The target was a subtilisin inhibitor domain-containing protein from Saccharopolyspora.

Target sequence: MAALLLTPAMANATATTSHLTLTIASKNRAEEPRTVQLRCEPTGGTHPKAAEACKTLLAAGGNFDQIGQSQTGAQCTMVLRPVIASAHGTWQGKPVHFDKEFGNSCQATSNLGTVFDF

Starting nanobody, numbered sequentially rather than by an antibody scheme: DVQLVESGGGLVQPGGSLRLSCAASGRTISDYLMGWFRQAPGKAREFVVAIGPVGGTFDAVSLEGRFTISRDNAKNTVYLQINSLRPEDTAVYYCASAEIRDEILVPAPSDWDYWGQGTLVTVSS

This is the structural model for those sequences.
């Protein structure tokens, strides 16, 4: 009698994926962009604050334009050093394409919270 | 050369609102940092707000969010919406522009390239 035993990885094999490549790049300087991978449900990737970032994105329903509604205000220096914050990949199985310019990296973090705090 | 012309100044009551316009000519403003400064009688020119080409803003914290900048690139115009006006907001308001580059110290007037002639806002009871 052949026993077919499947199962142990069921919780880890969900069809829905949330895997984002997040990048902060200087607009005007030829510096290496900072890039991390973020996975949610379950939390993972190379993001240094992945758990907080996932919580923020889940609260915003994966909509990067809604993240600023929940962020703690912080004062940034008023020096122009433009950066582009980008997110590409999938959120709960659906494609994501987000690009937004900020006057400096502090403004990017102030508006997008821990998601772009790396 | 970029020429900047402010309009919309005038006499307003405390608690009221006013919208200033800054019409640009000579060049399009789509690639410029645009901003507003003000100068009250006997005081130095003071930074109010600025907006980058894609909409990122810098705001003077002491103004408590009462000042909102916007731009309309199709009309080559920048606006300043002033709400909850107070007598201490009485000043000549100047529009300014700067070519985009790293290391602009936004509140510093010396880092800005072009200036309008100003429009007077008077807030009185």
């Amino acid at each position: 009698m052949a026993a077919l035993l499947l199962t142990p990885a069921m919780a880890n094999a969900t069809a829905t994926t949330s895997h984002l490549t997040l990048t902060i790049a200087s607009k005007n300087r030829a510096e290496e962009p900072r890039t991390v991978q973020l996975r949610c449900e379950p939390t993972g990737g190379t993001h240094p604050k992945a758990a907080e970032a996932c919580k923020t994105l889940l609260a915003a329903g994966g909509n990067f334009d809604q993240i600023g509604q929940s962020q703690t205000g912080a004062q940034c220096t008023m020096v122009l050093r433009p950066v582009i914050a980008s997110a590409h990949g999938t959120w709960q199985g659906k494609p994501v394409h987000f690009d937004k310019e900020f006057g400096n990296s502090c403004q990017a973090t102030s508006n997008l919270g821990t998601v772009f705090d790396f | 050369d970029v020429q900047l012309v402010e309009s919309g100044g005038g006499l307003v009551q405390p608690g009221g609102s006013l919208r200033l316009s800054c019409a640009a000519s000579g060049r399009t403003i789509s690639d410029y940092l645009m901003g507003w400064f003000r100068q009250a009688p006997g005081k130095a020119r003071e930074f109010v707000v600025a907006i980058g080409p894609v909409g990122g803003t810098f705001d003077a914290v002491s103004l408590e969010g009462r000042f909102t900048i916007s731009r309309d690139n199709a009309k080559n115009t920048v606006y300043l919406q002033i709400n909850s006006l107070r007598p201490e907001d009485t000043a000549v308001y100047y529009c300014a522009s700067a070519e985009i580059r790293d290391e602009i110290l936004v509140p510093a007037p010396s880092d800005w390239d072009y200036w309008g002639q100003g429009t007077l806002v008077t807030v009185s009871s």

Every structure and every effect on binding was computed, not measured.

Trial 1, p.Phe58Tyr/p.Ile104Val/p.Pro107Ile, made the nanobody less likely to bind, by the model. Binder Phe58, in CDR2, had nestled against target Met78, Val79, Leu80, Gly103 and Gln107. In CDR3, Ile104 had packed against target Leu80 and hydrogen-bonded to it backbone to backbone, while Pro107 had rested on target Met78. The variant could not be placed reliably, and no single swap could be blamed. The starting design remained the incumbent, the best so far and the basis for the next trial.

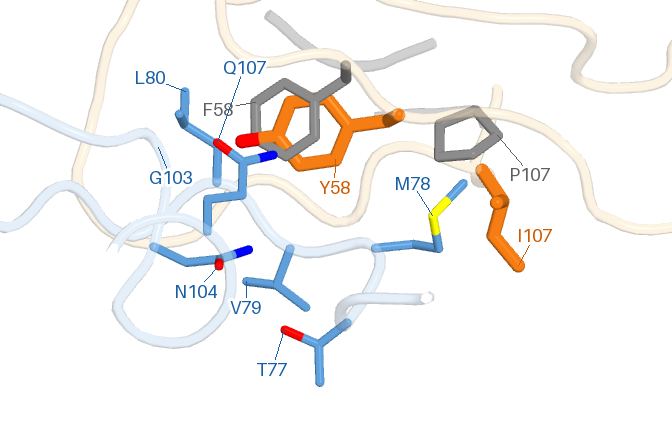
Swaps p.Phe58Tyr/p.Pro107Ile near target Met78, Leu80 and Gln107, with old side chains gray, new ones orange and target residues blue. These views use one predicted model apiece and draw its polar contacts as dashes; the discussion ignores those that don't recur across predictions.

In trial 2, p.Asp59Leu left the modelled likelihood of binding about the same. This CDR2 position only grazed target Met78, whether it held a charged aspartate or a hydrophobic leucine, which suggested that little depended on its chemistry. The swap was not kept.

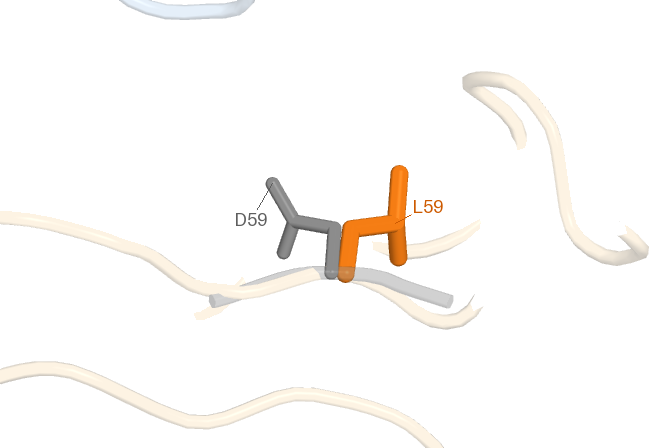
Swap p.Asp59Leu, with no target residue near enough to draw.

Trial 3 introduced p.Leu33Trp, and the model judged binding far less likely. Leu33, in CDR1, had lain just within reach of target Leu80. The much larger indole ring may not have fitted there, although no dependable pose emerged to confirm this.

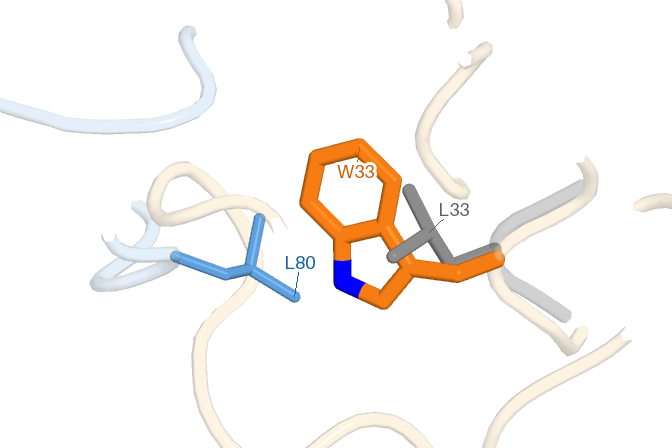
Swap p.Leu33Trp beside target Leu80, overlaid on the incumbent's pose.

With p.Leu33Ile/p.Asp59Ser/p.Asp102Tyr, trial 4 was predicted less likely to bind. Binder Leu33 and Asp59 had made only marginal contact, but Asp102 in CDR3 had formed a hydrogen bond to target Asn28 and a salt bridge with target Arg29. Neutral tyrosine could not preserve that charge pair. This was one possible cost, but the variant's placement was uncertain and the other swaps may have contributed.

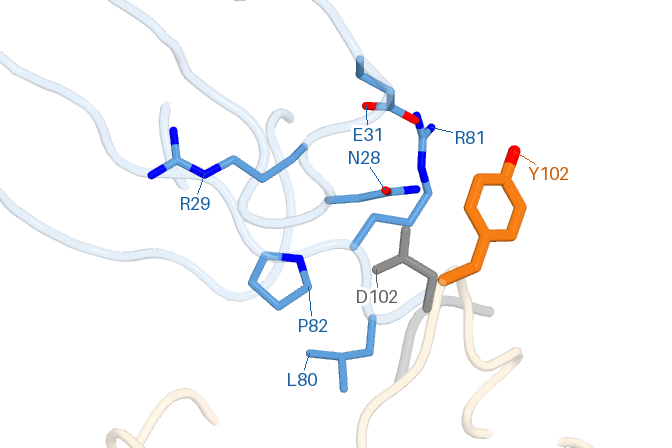
Swap p.Asp102Tyr near target Asn28, Arg29 and Arg81.

Trial 5, p.Phe58Arg/p.Ile104Val/p.Leu105Tyr, came out far less likely to bind in the model. Leu105, in CDR3, had merely brushed target Met78 and Val79, whereas binder Phe58 and Ile104 had both packed against target Leu80. The new contacts could not be established, but bringing a charged arginine to a largely nonpolar patch was a plausible liability.

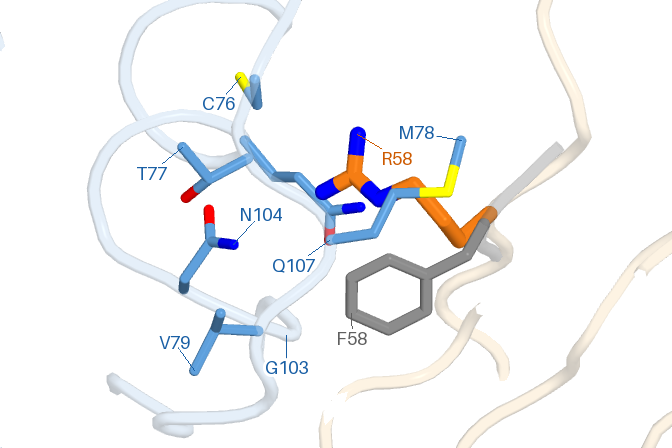
Swap p.Phe58Arg near target Met78, Val79 and Gln107, overlaid on the incumbent's pose.

The swaps of trial 6, p.Phe58Gln/p.Asp102Met/p.Val106Trp, made predicted binding far less likely. Val106, in CDR3, had lain against target Met78, with their backbones hydrogen-bonded. Such pairing requires close approach, which a bulky tryptophan might have hindered. The binder also lost its ring at 58 and its charge at 102, and no trustworthy complex resulted.

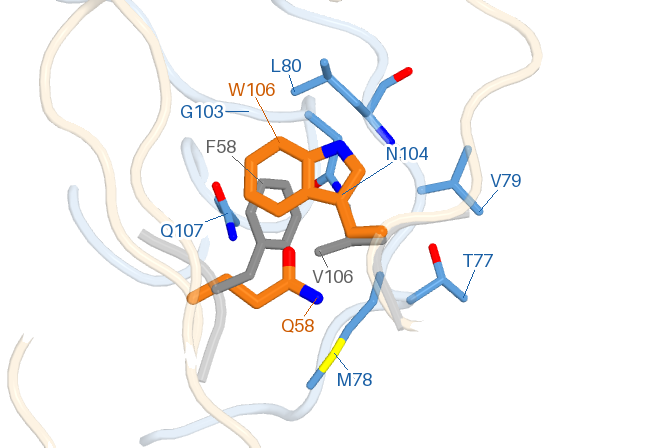
Swaps p.Phe58Gln/p.Val106Trp near target Met78, Val79 and Leu80, superimposed on the incumbent's pose.

Trial 7 combined p.Leu33Met/p.Val54Asn/p.Arg101Phe, which the model rated less likely to bind. Val54, in CDR2, had packed against target Glu101. Arg101, in CDR3, had skimmed target Asn28 and Leu80, and binder Leu33 had likewise been peripheral. With the variant's position unresolved, these modest contacts did not explain the decline.

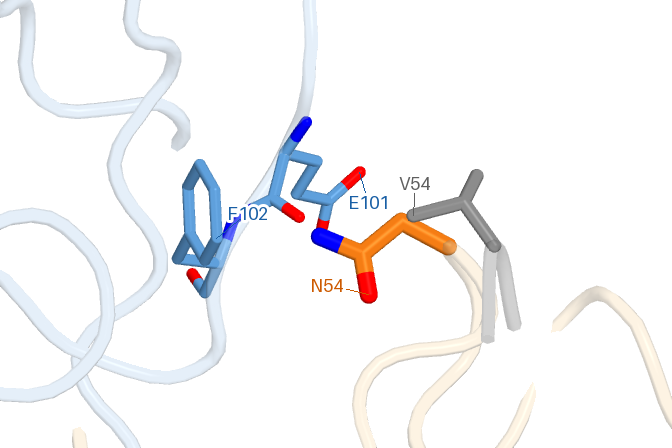
Swap p.Val54Asn beside target Glu101 and Phe102, overlaid on the incumbent's pose.

For trial 8, p.Phe58Leu/p.Ile100Val/p.Arg101Trp, binding was computed to be far less likely. Ile100, in CDR3, had joined binder Phe58 in covering target Leu80. Both replacements stayed hydrophobic but were smaller, so they may have left that surface poorly covered. No reliable pose was found, and the large tryptophan at 101 was another possible cause.

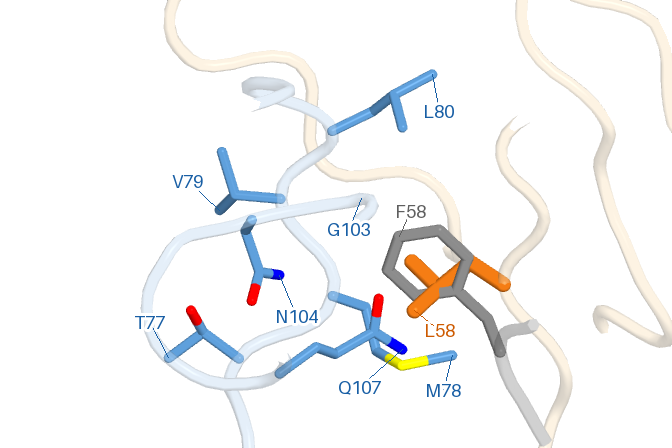
Swap p.Phe58Leu near target Met78, Val79 and Leu80.

Trial 9, p.Val54Arg/p.Phe58Leu/p.Pro107Thr, was also far less likely to bind, by the model. It altered binder residues that had met target Glu101 and the patch around Met78, and their new contacts were uncertain. Leucine at 58 recurred from trial 8, hinting that hydrophobicity could not substitute for a flat ring, though neither trial isolated it.

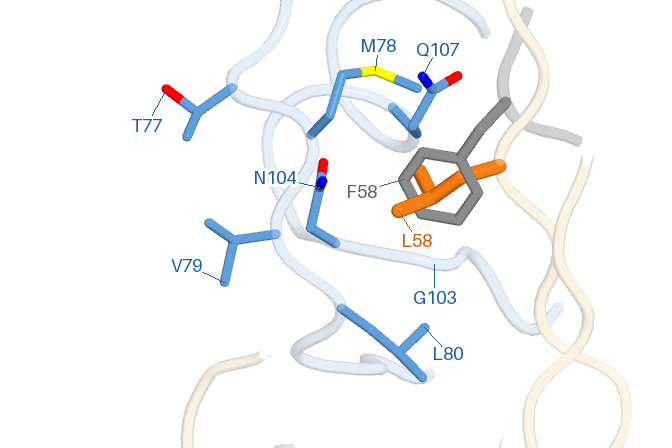
Swap p.Phe58Leu with target Met78, Gly103 and Gln107.

In trial 10, p.Val54Ala/p.Phe58Val/p.Ile100Thr left the design far less likely to bind, according to the model. All three side chains shrank, and the variant had no convincing placement. Thinner packing around target Leu80, previously contacted by binder Phe58 and Ile100, was a reasonable inference, but the result gave no verdict on any individual swap.

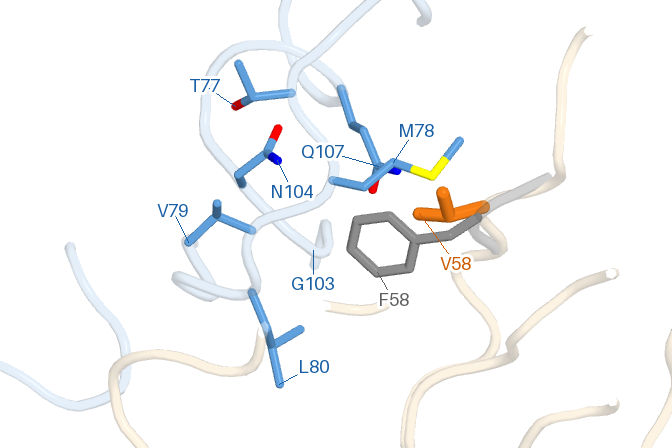
Swap p.Phe58Val near target Met78, Leu80 and Gly103, superimposed on the incumbent's pose.

Trial 11 applied p.Phe58Asp/p.Asp59Phe/p.Pro107Leu, and binding became far less likely in the prediction. The binder's ring and carboxylate traded places, and its proline against target Met78 was replaced. A carboxylate is costly to strip of water, so aspartate probably suited the nonpolar site poorly. No pose was firm enough to show where the relocated ring went.

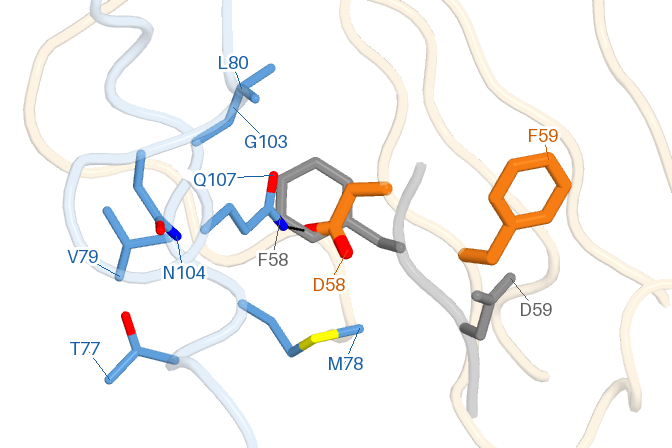
Swaps p.Phe58Asp/p.Asp59Phe near target Met78, Val79 and Leu80.

Trial 12, p.Phe58Met/p.Asp59Leu/p.Ile100Thr, gave a design that the model found less likely to bind. Leucine at 59 had been neutral alone, so suspicion fell on the other swaps. Flexible methionine and small, polar threonine may have covered target Leu80 less well than their predecessors, though the new geometry remained unsettled.

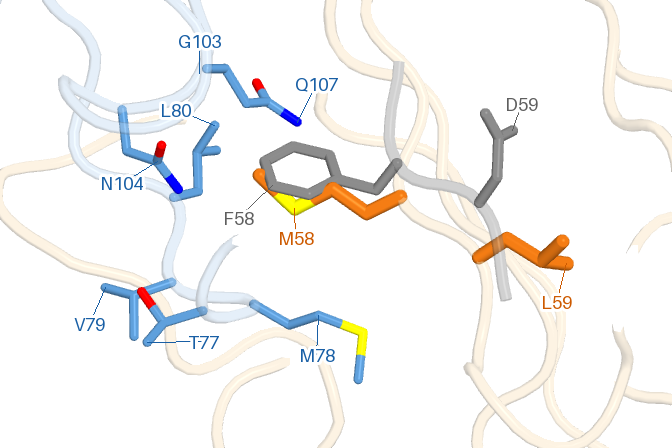
Swaps p.Phe58Met/p.Asp59Leu near target Met78, Leu80 and Gln107.

Trial 13 tested p.Val54Ala alone, and the design was more likely to bind, by the model. Alanine packed against target Glu101 as valine had, so the contacts did not explain the gain; perhaps a smaller nonpolar group sat more easily beside the acid. The same swap had been part of trial 10, showing how a combination could conceal a useful change. This variant became the incumbent.

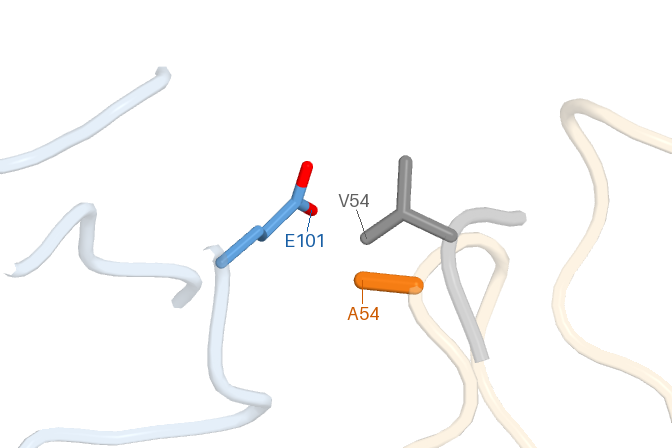
Swap p.Val54Ala beside target Glu101.

Trial 14 tested p.Phe58Tyr alone, and the model rated it far less likely to bind than the new incumbent. Adding just a hydroxyl left the nanobody without a reliable pose. The site formed by target Met78, Val79, Leu80, Gly103 and Gln107 presumably lacked either room or a hydrogen-bond partner for that group. Here the loss could be assigned to binder position 58 itself.

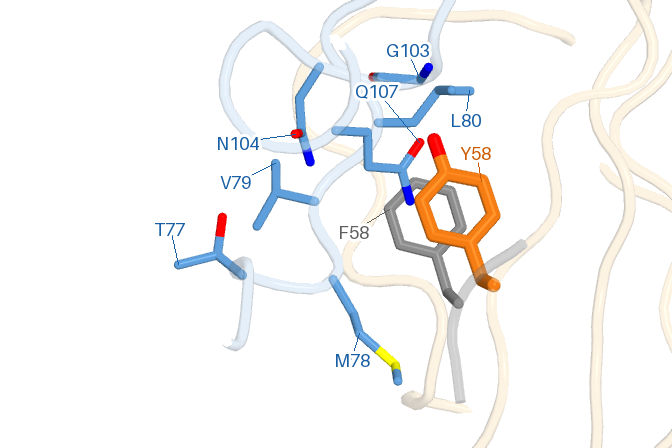
Swap p.Phe58Tyr among target Met78, Val79, Leu80, Gly103 and Gln107.

With p.Asp59Met/p.Leu105Asn/p.Pro107Asn in trial 15, predicted binding became less likely. Binder Met59 lightly touched target Gln75 as well as Met78, Asn105 kept the faint contact with target Met78 and Val79, and Asn107 still leaned on target Met78. Such similar contacts offered no clear cause, although asparagine at 105 may have matched its nonpolar neighbors poorly. The incumbent stood.

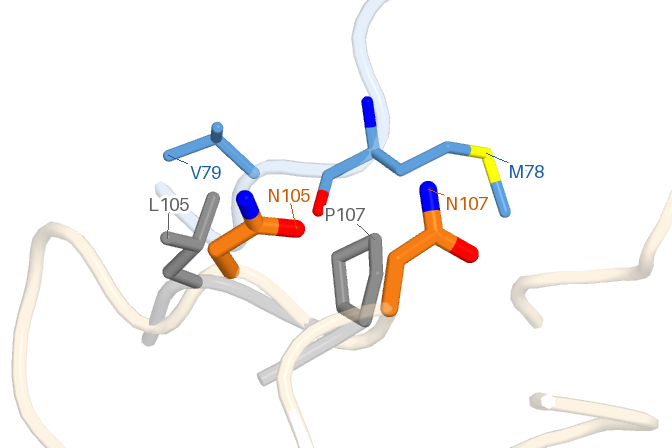
Swaps p.Leu105Asn/p.Pro107Asn beside target Met78 and Val79.

Trial 16, p.Gly52Ser/p.Gly56Ser/p.Asp59Met, made binding more likely in the model. Neither CDR2 glycine had held a steady contact. Ser52 now just reached target Leu80, and Ser56 hydrogen-bonded to the backbone of target Gly103, while Met59 grazed target Met78 as aspartate had. A short hydroxyl side chain suits an accessible loop backbone, making the new bond an attractive explanation, but it was not tested alone. All three swaps joined Ala54 in the incumbent.

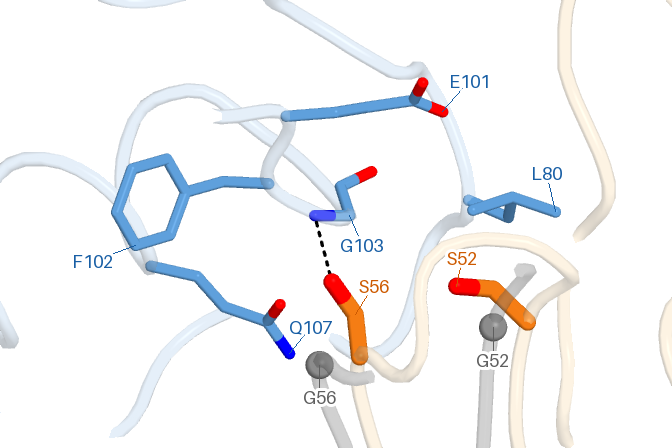
Swaps p.Gly52Ser/p.Gly56Ser near target Leu80, Glu101 and Gly103.

In trial 17, p.Asp102Glu/p.Pro107Asp/p.Ala108Ser produced a design computed to be more likely to bind. In the incumbent, Asp102 had retained only packing against target Arg29; Glu102 instead brushed target Asn28, Leu80, Arg81 and Pro82. Binder Asp107 packed against target Met78 as proline had, and position 108 made no lasting contact before or after. Elsewhere, binder Leu105 gained packing with target Val79, while framework Phe47 and CDR3 Glu103 lost theirs with target Met78 and Arg81, respectively. CDR3 may have resettled, but these mixed changes did not identify the source of the gain. All three swaps were kept.

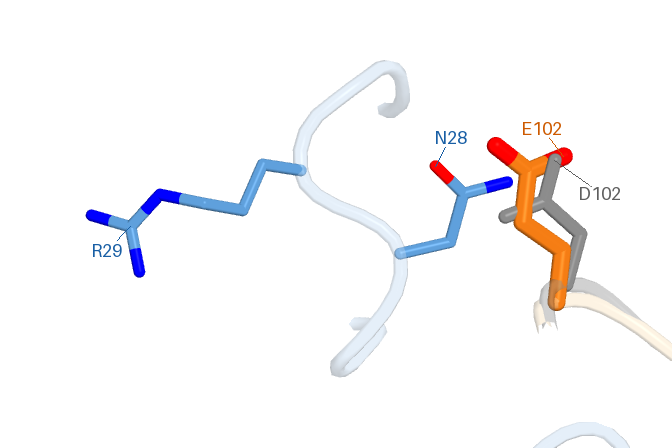
Swap p.Asp102Glu near target Asn28 and Arg29.

The best design overall came from trial 17 and carried p.Gly52Ser/p.Val54Ala/p.Gly56Ser/p.Asp59Met/p.Asp102Glu/p.Pro107Asp/p.Ala108Ser. By the model, it was far more likely to bind than the starting nanobody, although confidence in its interface was only moderate.

Final sequence: DVQLVESGGGLVQPGGSLRLSCAASGRTISDYLMGWFRQAPGKAREFVVAISPAGSTFMAVSLEGRFTISRDNAKNTVYLQINSLRPEDTAVYYCASAEIREEILVDSPSDWDYWGQGTLVTVSS

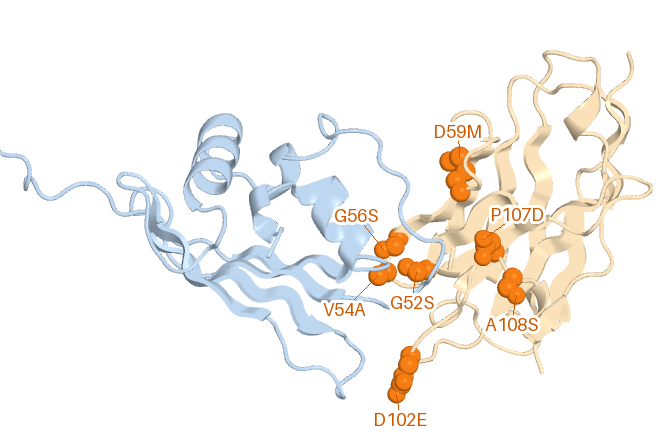
The whole final complex, with the target pale blue, the binder pale orange and side chains that differ from the start as orange spheres.

The predictions favored a binder built around the target's hydrophobic Met78, Val79 and Leu80 loop. Binder Phe58 covered it, while Ile104 and Val106 supplied nonpolar packing and backbone pairing, supported by Leu33 and Leu105. Around this core, the favored design had a small alanine at 54 against target Glu101, Ser56 and the Thr57 backbone hydrogen-bonding to target Gly103 and Gln107, and an acidic Glu103 paired with target Arg81. Binder position 59 accepted hydrophobic replacements, and Glu102 and Asp107 were accommodated in combination.

The predictions argued most directly against tyrosine at binder position 58 and tryptophan at 33. Every design that replaced Phe58 or Leu33 fared worse, as did those that shrank Ile100 or Ile104 or enlarged Val106, though those last swaps were never isolated. Overall, they favored keeping the phenyl ring and its aliphatic neighbors intact while adjusting small or polar side chains around them.